Fitting a nanobody to a mycobacterial protein, swap by swap

An arginine on a helix stands out at this site, where the starting nanobody meets it with both a salt bridge and backbone hydrogen bonds. It belongs to the target, a pyridoxamine 5'-phosphate oxidase N-terminal domain-containing protein from Mycobacteriaceae. Every structure and binding outcome here comes from prediction, and nothing has been measured.

Target sequence: MGANLPVPTFDEVCAAKYVLLTTYTKDGRAKPAAVWAAPEDGELLVWTETTSWKVRRIRNTPRVSLAICDVRGKVRSGEIEGTARVLDTEGTQRARAAITRKYGLLGWVLVKASVVRRGSSGTIGLAVTA

Starting nanobody: QVQLQESGGGLVQPGGSLRLSCAASGSISGSFVPGWYRQVPGKERELVATIFDDGSFHFADSARGRFTISRGNAKNTVYLQMNNLKPEDTAVYYCWSDKDADMEGGTWGQGTQVTVSS

Predicted starting complex, target first:
Amino acid sequence: MGANLPVPTFDEVCAAKYVLLTTYTKDGRAKPAAVWAAPEDGELLVWTETTSWKVRRIRNTPRVSLAICDVRGKVRSGEIEGTARVLDTEGTQRARAAITRKYGLLGWVLVKASVVRRGSSGTIGLAVTA
Amino acid sequence: QVQLQESGGGLVQPGGSLRLSCAASGSISGSFVPGWYRQVPGKERELVATIFDDGSFHFADSARGRFTISRGNAKNTVYLQMNNLKPEDTAVYYCWSDKDADMEGGTWGQGTQVTVSS
Repeated sequence: MGANLPVPTFDEVCAAKYVLLTTYTKDGRAKPAAVWAAPEDGELLVWTETTSWKVRRIRNTPRVSLAICDVRGKVRSGEIEGTARVLDTEGTQRARAAITRKYGLLGWVLVKASVVRRGSSGTIGLAVTA
Repeated sequence: QVQLQESGGGLVQPGGSLRLSCAASGSISGSFVPGWYRQVPGKERELVATIFDDGSFHFADSARGRFTISRGNAKNTVYLQMNNLKPEDTAVYYCWSDKDADMEGGTWGQGTQVTVSS
């Protein structure tokens, strides 16, 4: 927790290169993770593995926290609260496109590698609003 | 948990060749996205080459025509053959593994130094 770090606005989180997304277990334990994330239309779109624990947690508990971090997940800001939802197929395609747009060649490589390995259903998008 | 070890770096003269290896160990199932990146001190890492599970590949423009990428038989080793090396290829070269969609599963090797100087 970045207790002494400034709390960002949602716009600042959306502009940051790397985002720390904290999801919660049913009993309230915090599970932070650095995520691939890109802004679109007032939301922060996250792209992740369909079977990951963060997706399962969001289906139970849509409350999340957001912070700015480095690529390894080291916290660079305070936290803001948000609400996450799991996207359908069309929303997931939007998330992939947003990741490619934000991260350029690396984003393109990540998305292509995923589709080649897992098919399009192996990953899923999340939308976070604050 | 995947662990990566790069090897094969060294000092070569311009025009020379090196073959880099990336060996993956640990829990490899579904997590190995083989890419080679390089980093000049003070700059961000840049993609050099990647090979996808279907055998297709991509090279950065600076590497195209000079480098080739391939996998070992067990698909847990990736090779980068670098030919006609130039001083601007001097960097630390990293291989990378990720769950392709999940940063928390990603890892980088410790890197191997490539130095091209006369």

Residues are numbered sequentially along each chain, with no antibody scheme. The binder's CDR1 and CDR2 loops face a helical stretch of the target rich in nonpolar and basic residues, while CDR3 also reaches across to its strands. Each variant is made from the best design so far and compared with it.

The first variant, Gly30Gln + Asp54Tyr + Met103Val, is less likely to bind, by the model. At the start, the backbone of Gly30 in CDR1 hydrogen-bonds to target Arg117 and Arg118, Asp54 in CDR2 rests on target Val116, and Met103 in CDR3 covers target Tyr18, Ala34, Val35 and Trp36. The variant has no reliable pose, and with all three loops changed, no single swap can be blamed. The starting design stays.

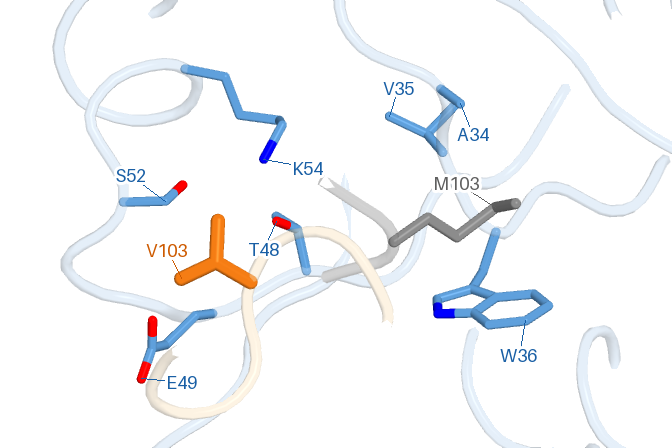
Met103Val is laid onto the earlier pose near target Ala34, Val35 and Trp36, with the old side chain gray, the new one orange and target residues blue. Here and below, any dashes link polar atoms that lie close in one sampled model; the discussion ignores those that don't recur across predictions.

With Phe52Asp + Asp98Glu, computed binding goes down. The ring of Phe52 in CDR2 lies against target Trp108, Val109, Lys112 and Ala113, whereas Asp98 in CDR3 only grazes target Leu110 and Arg117. Putting a carboxylate on a mostly nonpolar patch is plausibly costly, but the new contacts are uncertain and the swaps come together. Neither is kept.

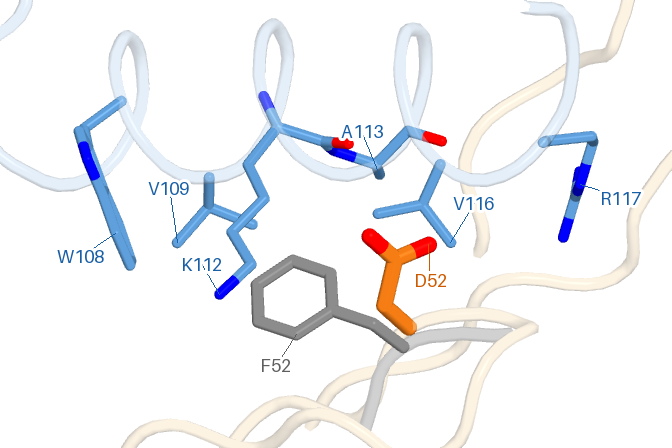
Phe52Asp is overlaid on the earlier pose beside target Trp108, Val109, Lys112 and Ala113.

Phe52Leu alone is expected to give a weaker binder, and is dropped. Leucine preserves the hydrophobic character, yet the model can no longer place the nanobody with confidence. This suggests that the patch around target Trp108 and Val109 calls for the breadth of a ring as well as a nonpolar surface.

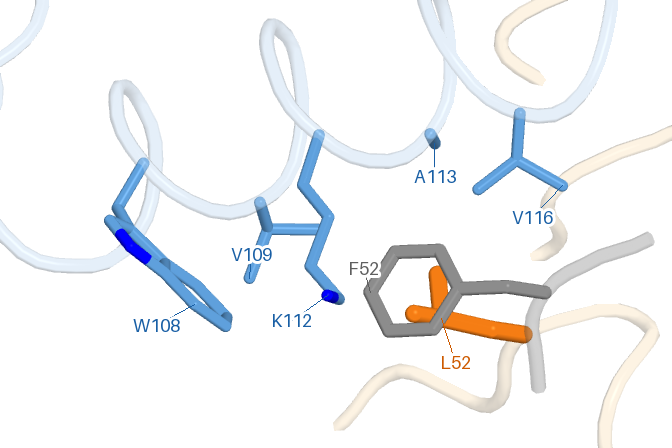
Phe52Leu is shown with target Trp108, Val109, Lys112 and Ala113.

Predicted affinity falls with Gly30Glu, so glycine stays. An acid near target Arg117 and Arg118 looks attractive, but the existing hydrogen bonds come from the binder's backbone. Glycine may allow a loop shape that other residues adopt less easily, although there is no dependable pose to check this against.

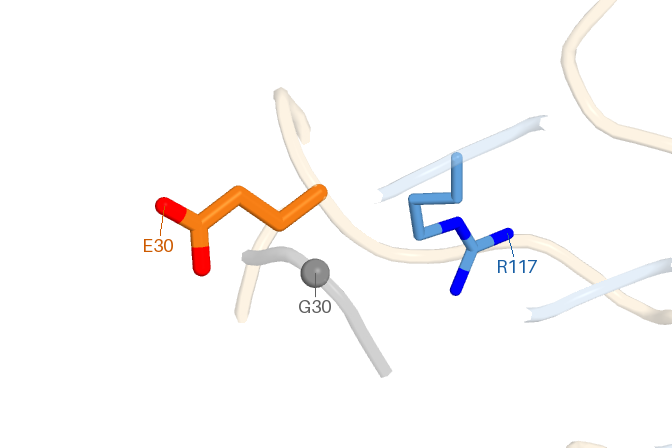
Gly30Glu is superimposed on the earlier pose next to target Arg117.

On swapping Thr50Ile, the modelled interface deteriorates. Thr50 in CDR2 touches target Val109, which would seem a natural partner for isoleucine. The variant's placement is uncertain, so it is only an inference that the longer side chain lacks room. Threonine is retained.

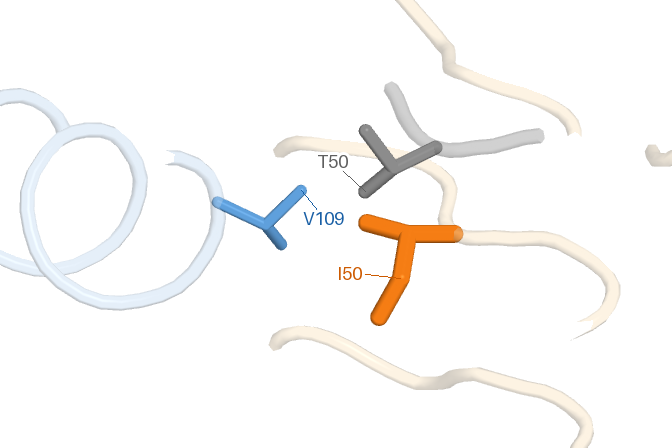
Thr50Ile is shown beside target Val109.

Ser56Trp + Lys99Asn lowers computed binding and is set aside. Ser56 in CDR2 brushes target Lys112, and the backbone of Lys99 in CDR3 hydrogen-bonds to target Arg118. Tryptophan might crowd the edge of the site, or asparagine might reshape the loop, but no trustworthy pose emerges to tell these apart.

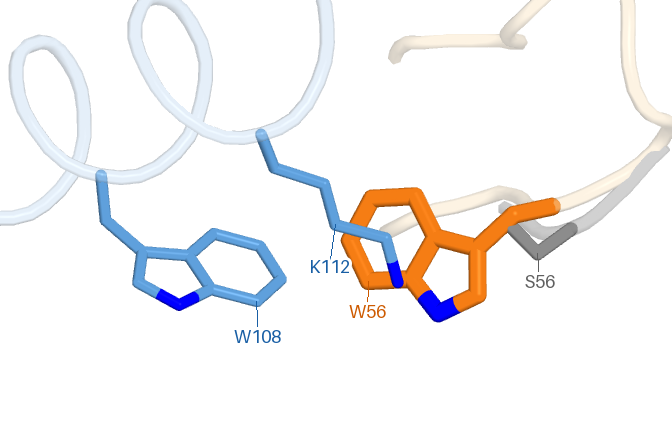
Ser56Trp is laid onto the earlier pose near target Trp108 and Lys112.

The variant Thr50Leu + Asp54Trp + Met103His is expected to be a weaker binder. It adds bulk opposite target Val109 and Val116, and replaces the flexible methionine by target Tyr18 and Trp36 with a polar ring. Any of these could be responsible, and the new contacts cannot be read reliably. The starting nanobody is still the best design so far.

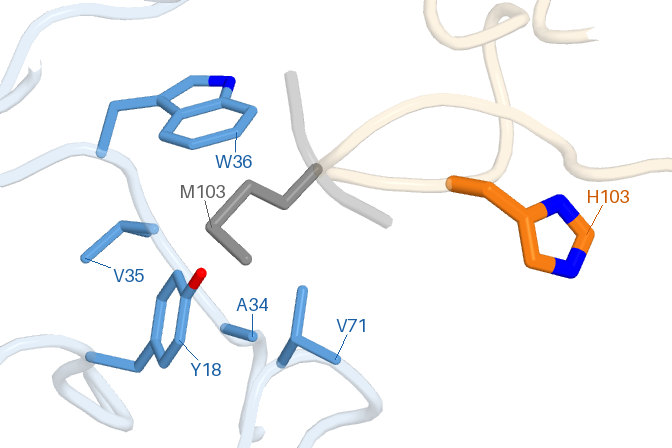
Met103His is overlaid on the earlier pose among target Tyr18, Ala34, Val35 and Trp36.

With Asp100Ser + Met103Val, predicted affinity rises. In CDR3, Asp100 only skims target Trp36, Arg117 and Arg118, while Ser100 settles against target Glu49. Val103 makes less contact than methionine did, just reaching target Ala34 and Trp36. Removing a negative charge near Glu49 may outweigh that loss, though neither swap is tested alone. Both are carried forward, showing that a swap from a losing combination can also belong to a winning one.

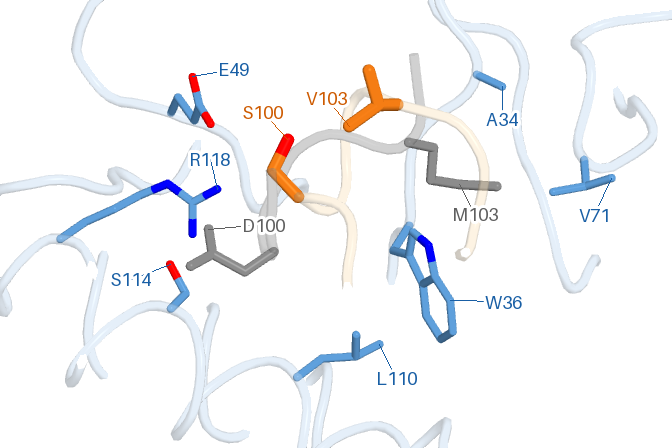
Asp100Ser and Met103Val are shown with target Ala34, Trp36, Glu49 and Arg118.

Thr50Val leaves computed binding about level and is not adopted. Valine is close to threonine in size and touches target Val109 just as threonine does. Since the variants with isoleucine or leucine here fared worse, albeit in the starting background, size seems to matter more than the hydroxyl.

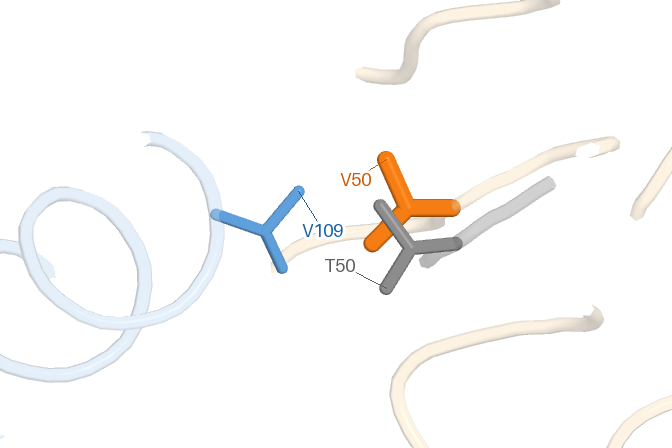
Thr50Val is drawn next to target Val109.

His58Tyr + Asp102Glu + Gly106Gln is far more likely to bind, by the model. Tyr58 in CDR2 lies on target Leu105 and Trp108, as histidine did. In CDR3, Glu102 keeps the aspartate's hydrogen bond to target Thr48 and salt bridge to target Lys54. It also presses against Thr48 and hydrogen-bonds to the backbone of target Glu49, despite approaching that residue's like charge. Gln106 reaches target Trp36, where glycine had no steady contact.

Elsewhere, binder Trp96 gains contact with target Leu106, and binder Ala101 gains packing and a backbone hydrogen bond with Glu49. Longer side chains appear to close gaps, but the credit belongs to the set, and all three swaps enter the best design so far.

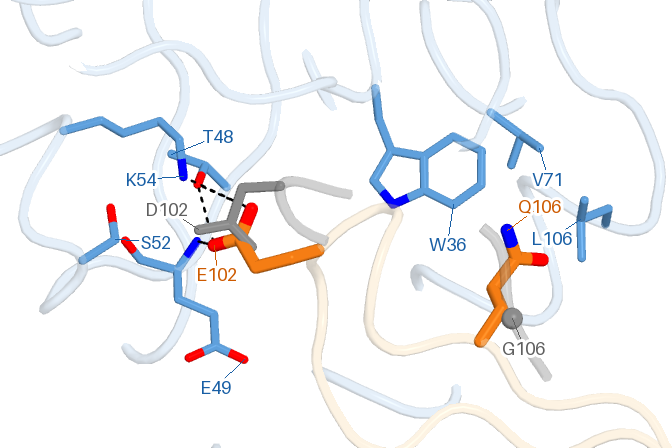
Asp102Glu and Gly106Gln are shown with target Trp36, Thr48, Glu49 and Lys54.

Predicted affinity is essentially unchanged by Phe32Leu. The backbone hydrogen bond from this CDR1 position to target Arg117 fades to a light touch, but neighbouring binder Ser31 picks one up. The loop seems able to serve the arginine from either position. Phenylalanine stays.

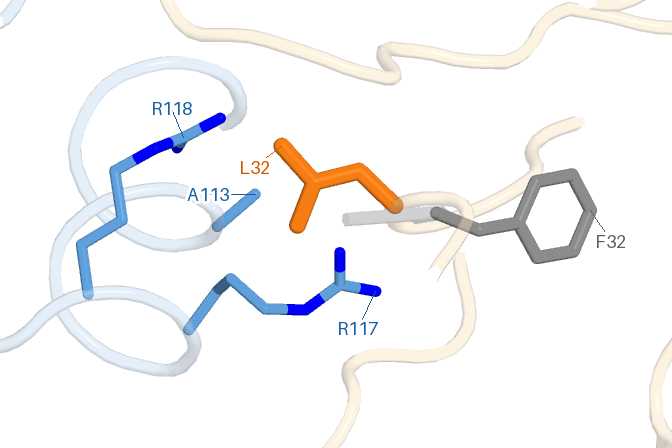
Phe32Leu is shown near target Ala113, Arg117 and Arg118.

Phe52Ala sends computed binding sharply down and is rejected. Alanine scarcely reaches target Val109 and Ala113, and the nanobody shifts. Binder Asp54, Tyr58 and Trp96 lose target Val116, Trp108 and Leu106, respectively. New contacts from binder Val33 to target Leu110, and from framework Tyr37 to target Tyr18 and Val71, do not compensate. The ring appears to hold its neighbours in register on the helix.

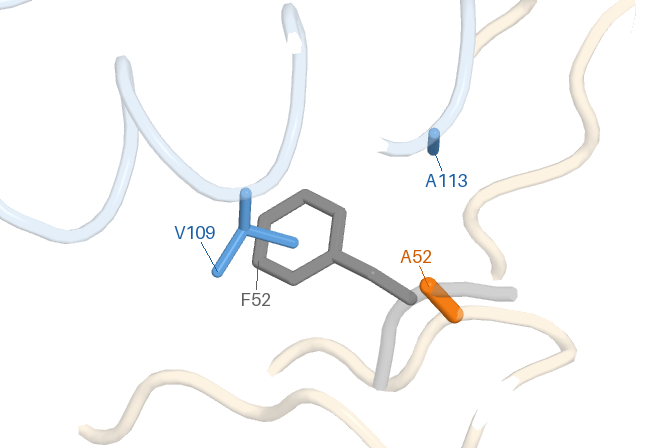
Phe52Ala is shown by target Val109 and Ala113, with the old binder laid onto the new pose.

Asp54Ser is expected to make a much weaker binder, so aspartate stays. Asp54 rests against target Val116, which the shorter serine only grazes. That small change in contact does not explain so large a loss.

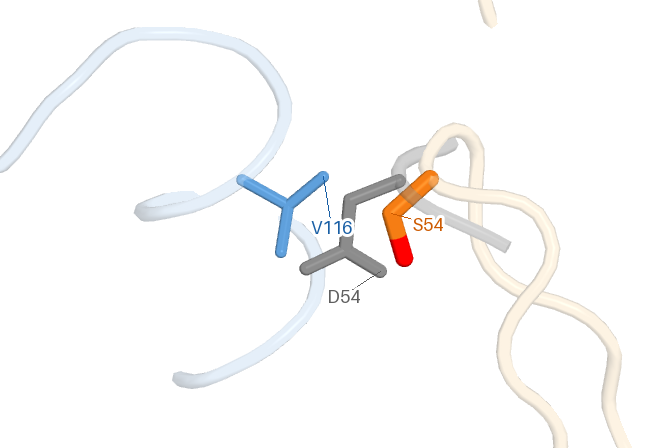
Asp54Ser is drawn beside target Val116.

With Phe52Ala + Asp53Thr + Ala101Val, the modelled interface deteriorates badly, and the variant is discarded. Besides losing the ring, it removes the CDR2 charge that pairs with target Arg117. It also enlarges Ala101, which fits against target Trp47 and Glu49 and makes backbone hydrogen bonds to target Trp36 and Glu49. No convincing pose results. Because Phe52Ala is so damaging alone, little can be concluded about the other swaps.

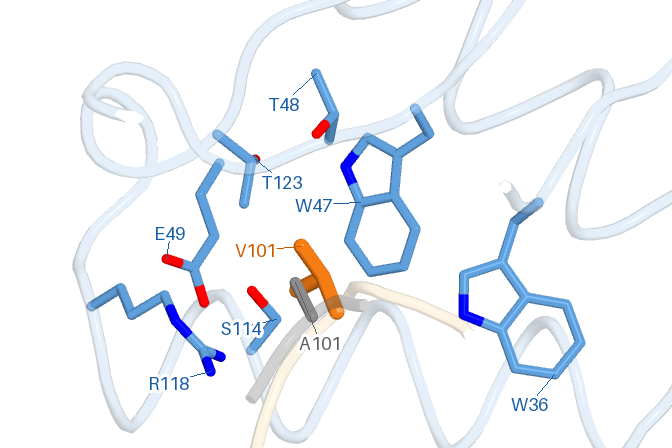
Ala101Val is shown among target Trp36, Trp47, Thr48 and Glu49.

Computed binding goes up with Val103Pro, which is carried forward. In the best design so far, valine has come to lie against target Tyr18, Ala34, Val35, Trp36 and Val71, and proline keeps all but Val71. Binder Ala101 gains contact with target Thr48, and binder Glu104 with target Arg72. In exchange, Ala101 loses its hydrogen bond to Trp36 and its packing against target Glu49, and binder Glu102 loses its bond to the Glu49 backbone. The contacts show no obvious net gain, so proline may help by stiffening CDR3 in a suitable shape.

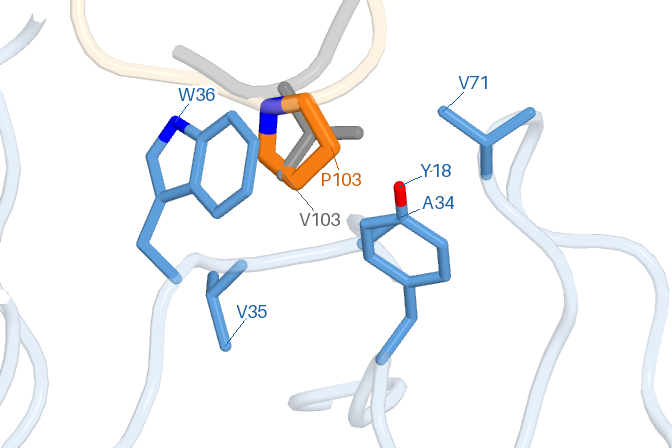
Val103Pro is shown with target Tyr18, Ala34, Val35, Trp36 and Val71.

Phe52Leu, made in this newer background, lowers predicted affinity and is not kept. This time the contacts can be read: leucine holds target Lys112 and Ala113 but lets go of Trp108 and Val109. That supports the idea that the ring spans a patch too wide for a smaller side chain.

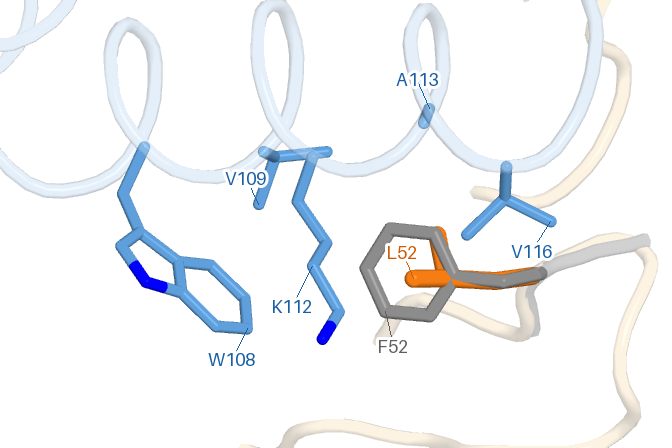
Phe52Leu is drawn with target Trp108, Val109, Lys112, Ala113 and Val116.

The Ser100Asn variant is about as likely to bind as its parent, by the model. Both side chains make only glancing contact with target Glu49 and Arg118. Hydrogen bonds from binder Ala101 to target Glu49 and from binder Glu102 to target Thr48 disappear at no evident cost. Serine stays.

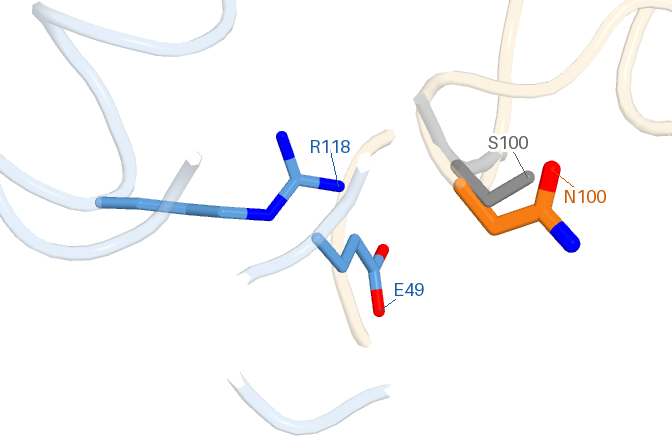
Ser100Asn is shown near target Glu49 and Arg118.

The best design overall carries His58Tyr + Asp100Ser + Asp102Glu + Met103Pro + Gly106Gln. It is expected to be a far stronger binder than the starting nanobody, and its interface is predicted with confidence.

Final sequence: QVQLQESGGGLVQPGGSLRLSCAASGSISGSFVPGWYRQVPGKERELVATIFDDGSFYFADSARGRFTISRGNAKNTVYLQMNNLKPEDTAVYYCWSDKSAEPEGQTWGQGTQVTVSS

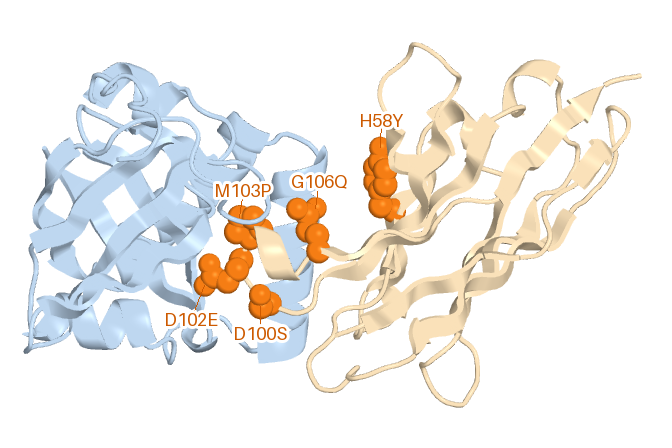
The whole final complex is shown with the target pale blue, the binder pale orange and the side chains that differ from the start as orange spheres.

On the target's helical face, the predictions favor a broad aromatic side chain at binder position 52, where phenylalanine covers target Trp108, Val109, Lys112 and Ala113. Around it belong a compact threonine or valine at 50 and aspartate at 54. The favored design also sets Tyr58 and Trp96 on the nonpolar surface, pairs Asp53 with target Arg117, and offers backbone hydrogen bonds from Ser31 and Lys99 to target Arg117 and Arg118.

Toward the strands, the predictions favor a CDR3 with a neutral polar residue at 100, glutamate at 102 reaching target Thr48 and Lys54, proline at 103 over target Tyr18 and Ala34 to Trp36, and glutamine at 106 against Trp36. Of these gains, only proline's is isolated by a single swap. The changes to avoid, by the model, are shrinking Phe52, trimming Asp54 to serine, enlarging position 50 and replacing Gly30 with a long polar side chain, even one whose charge seems to complement the target.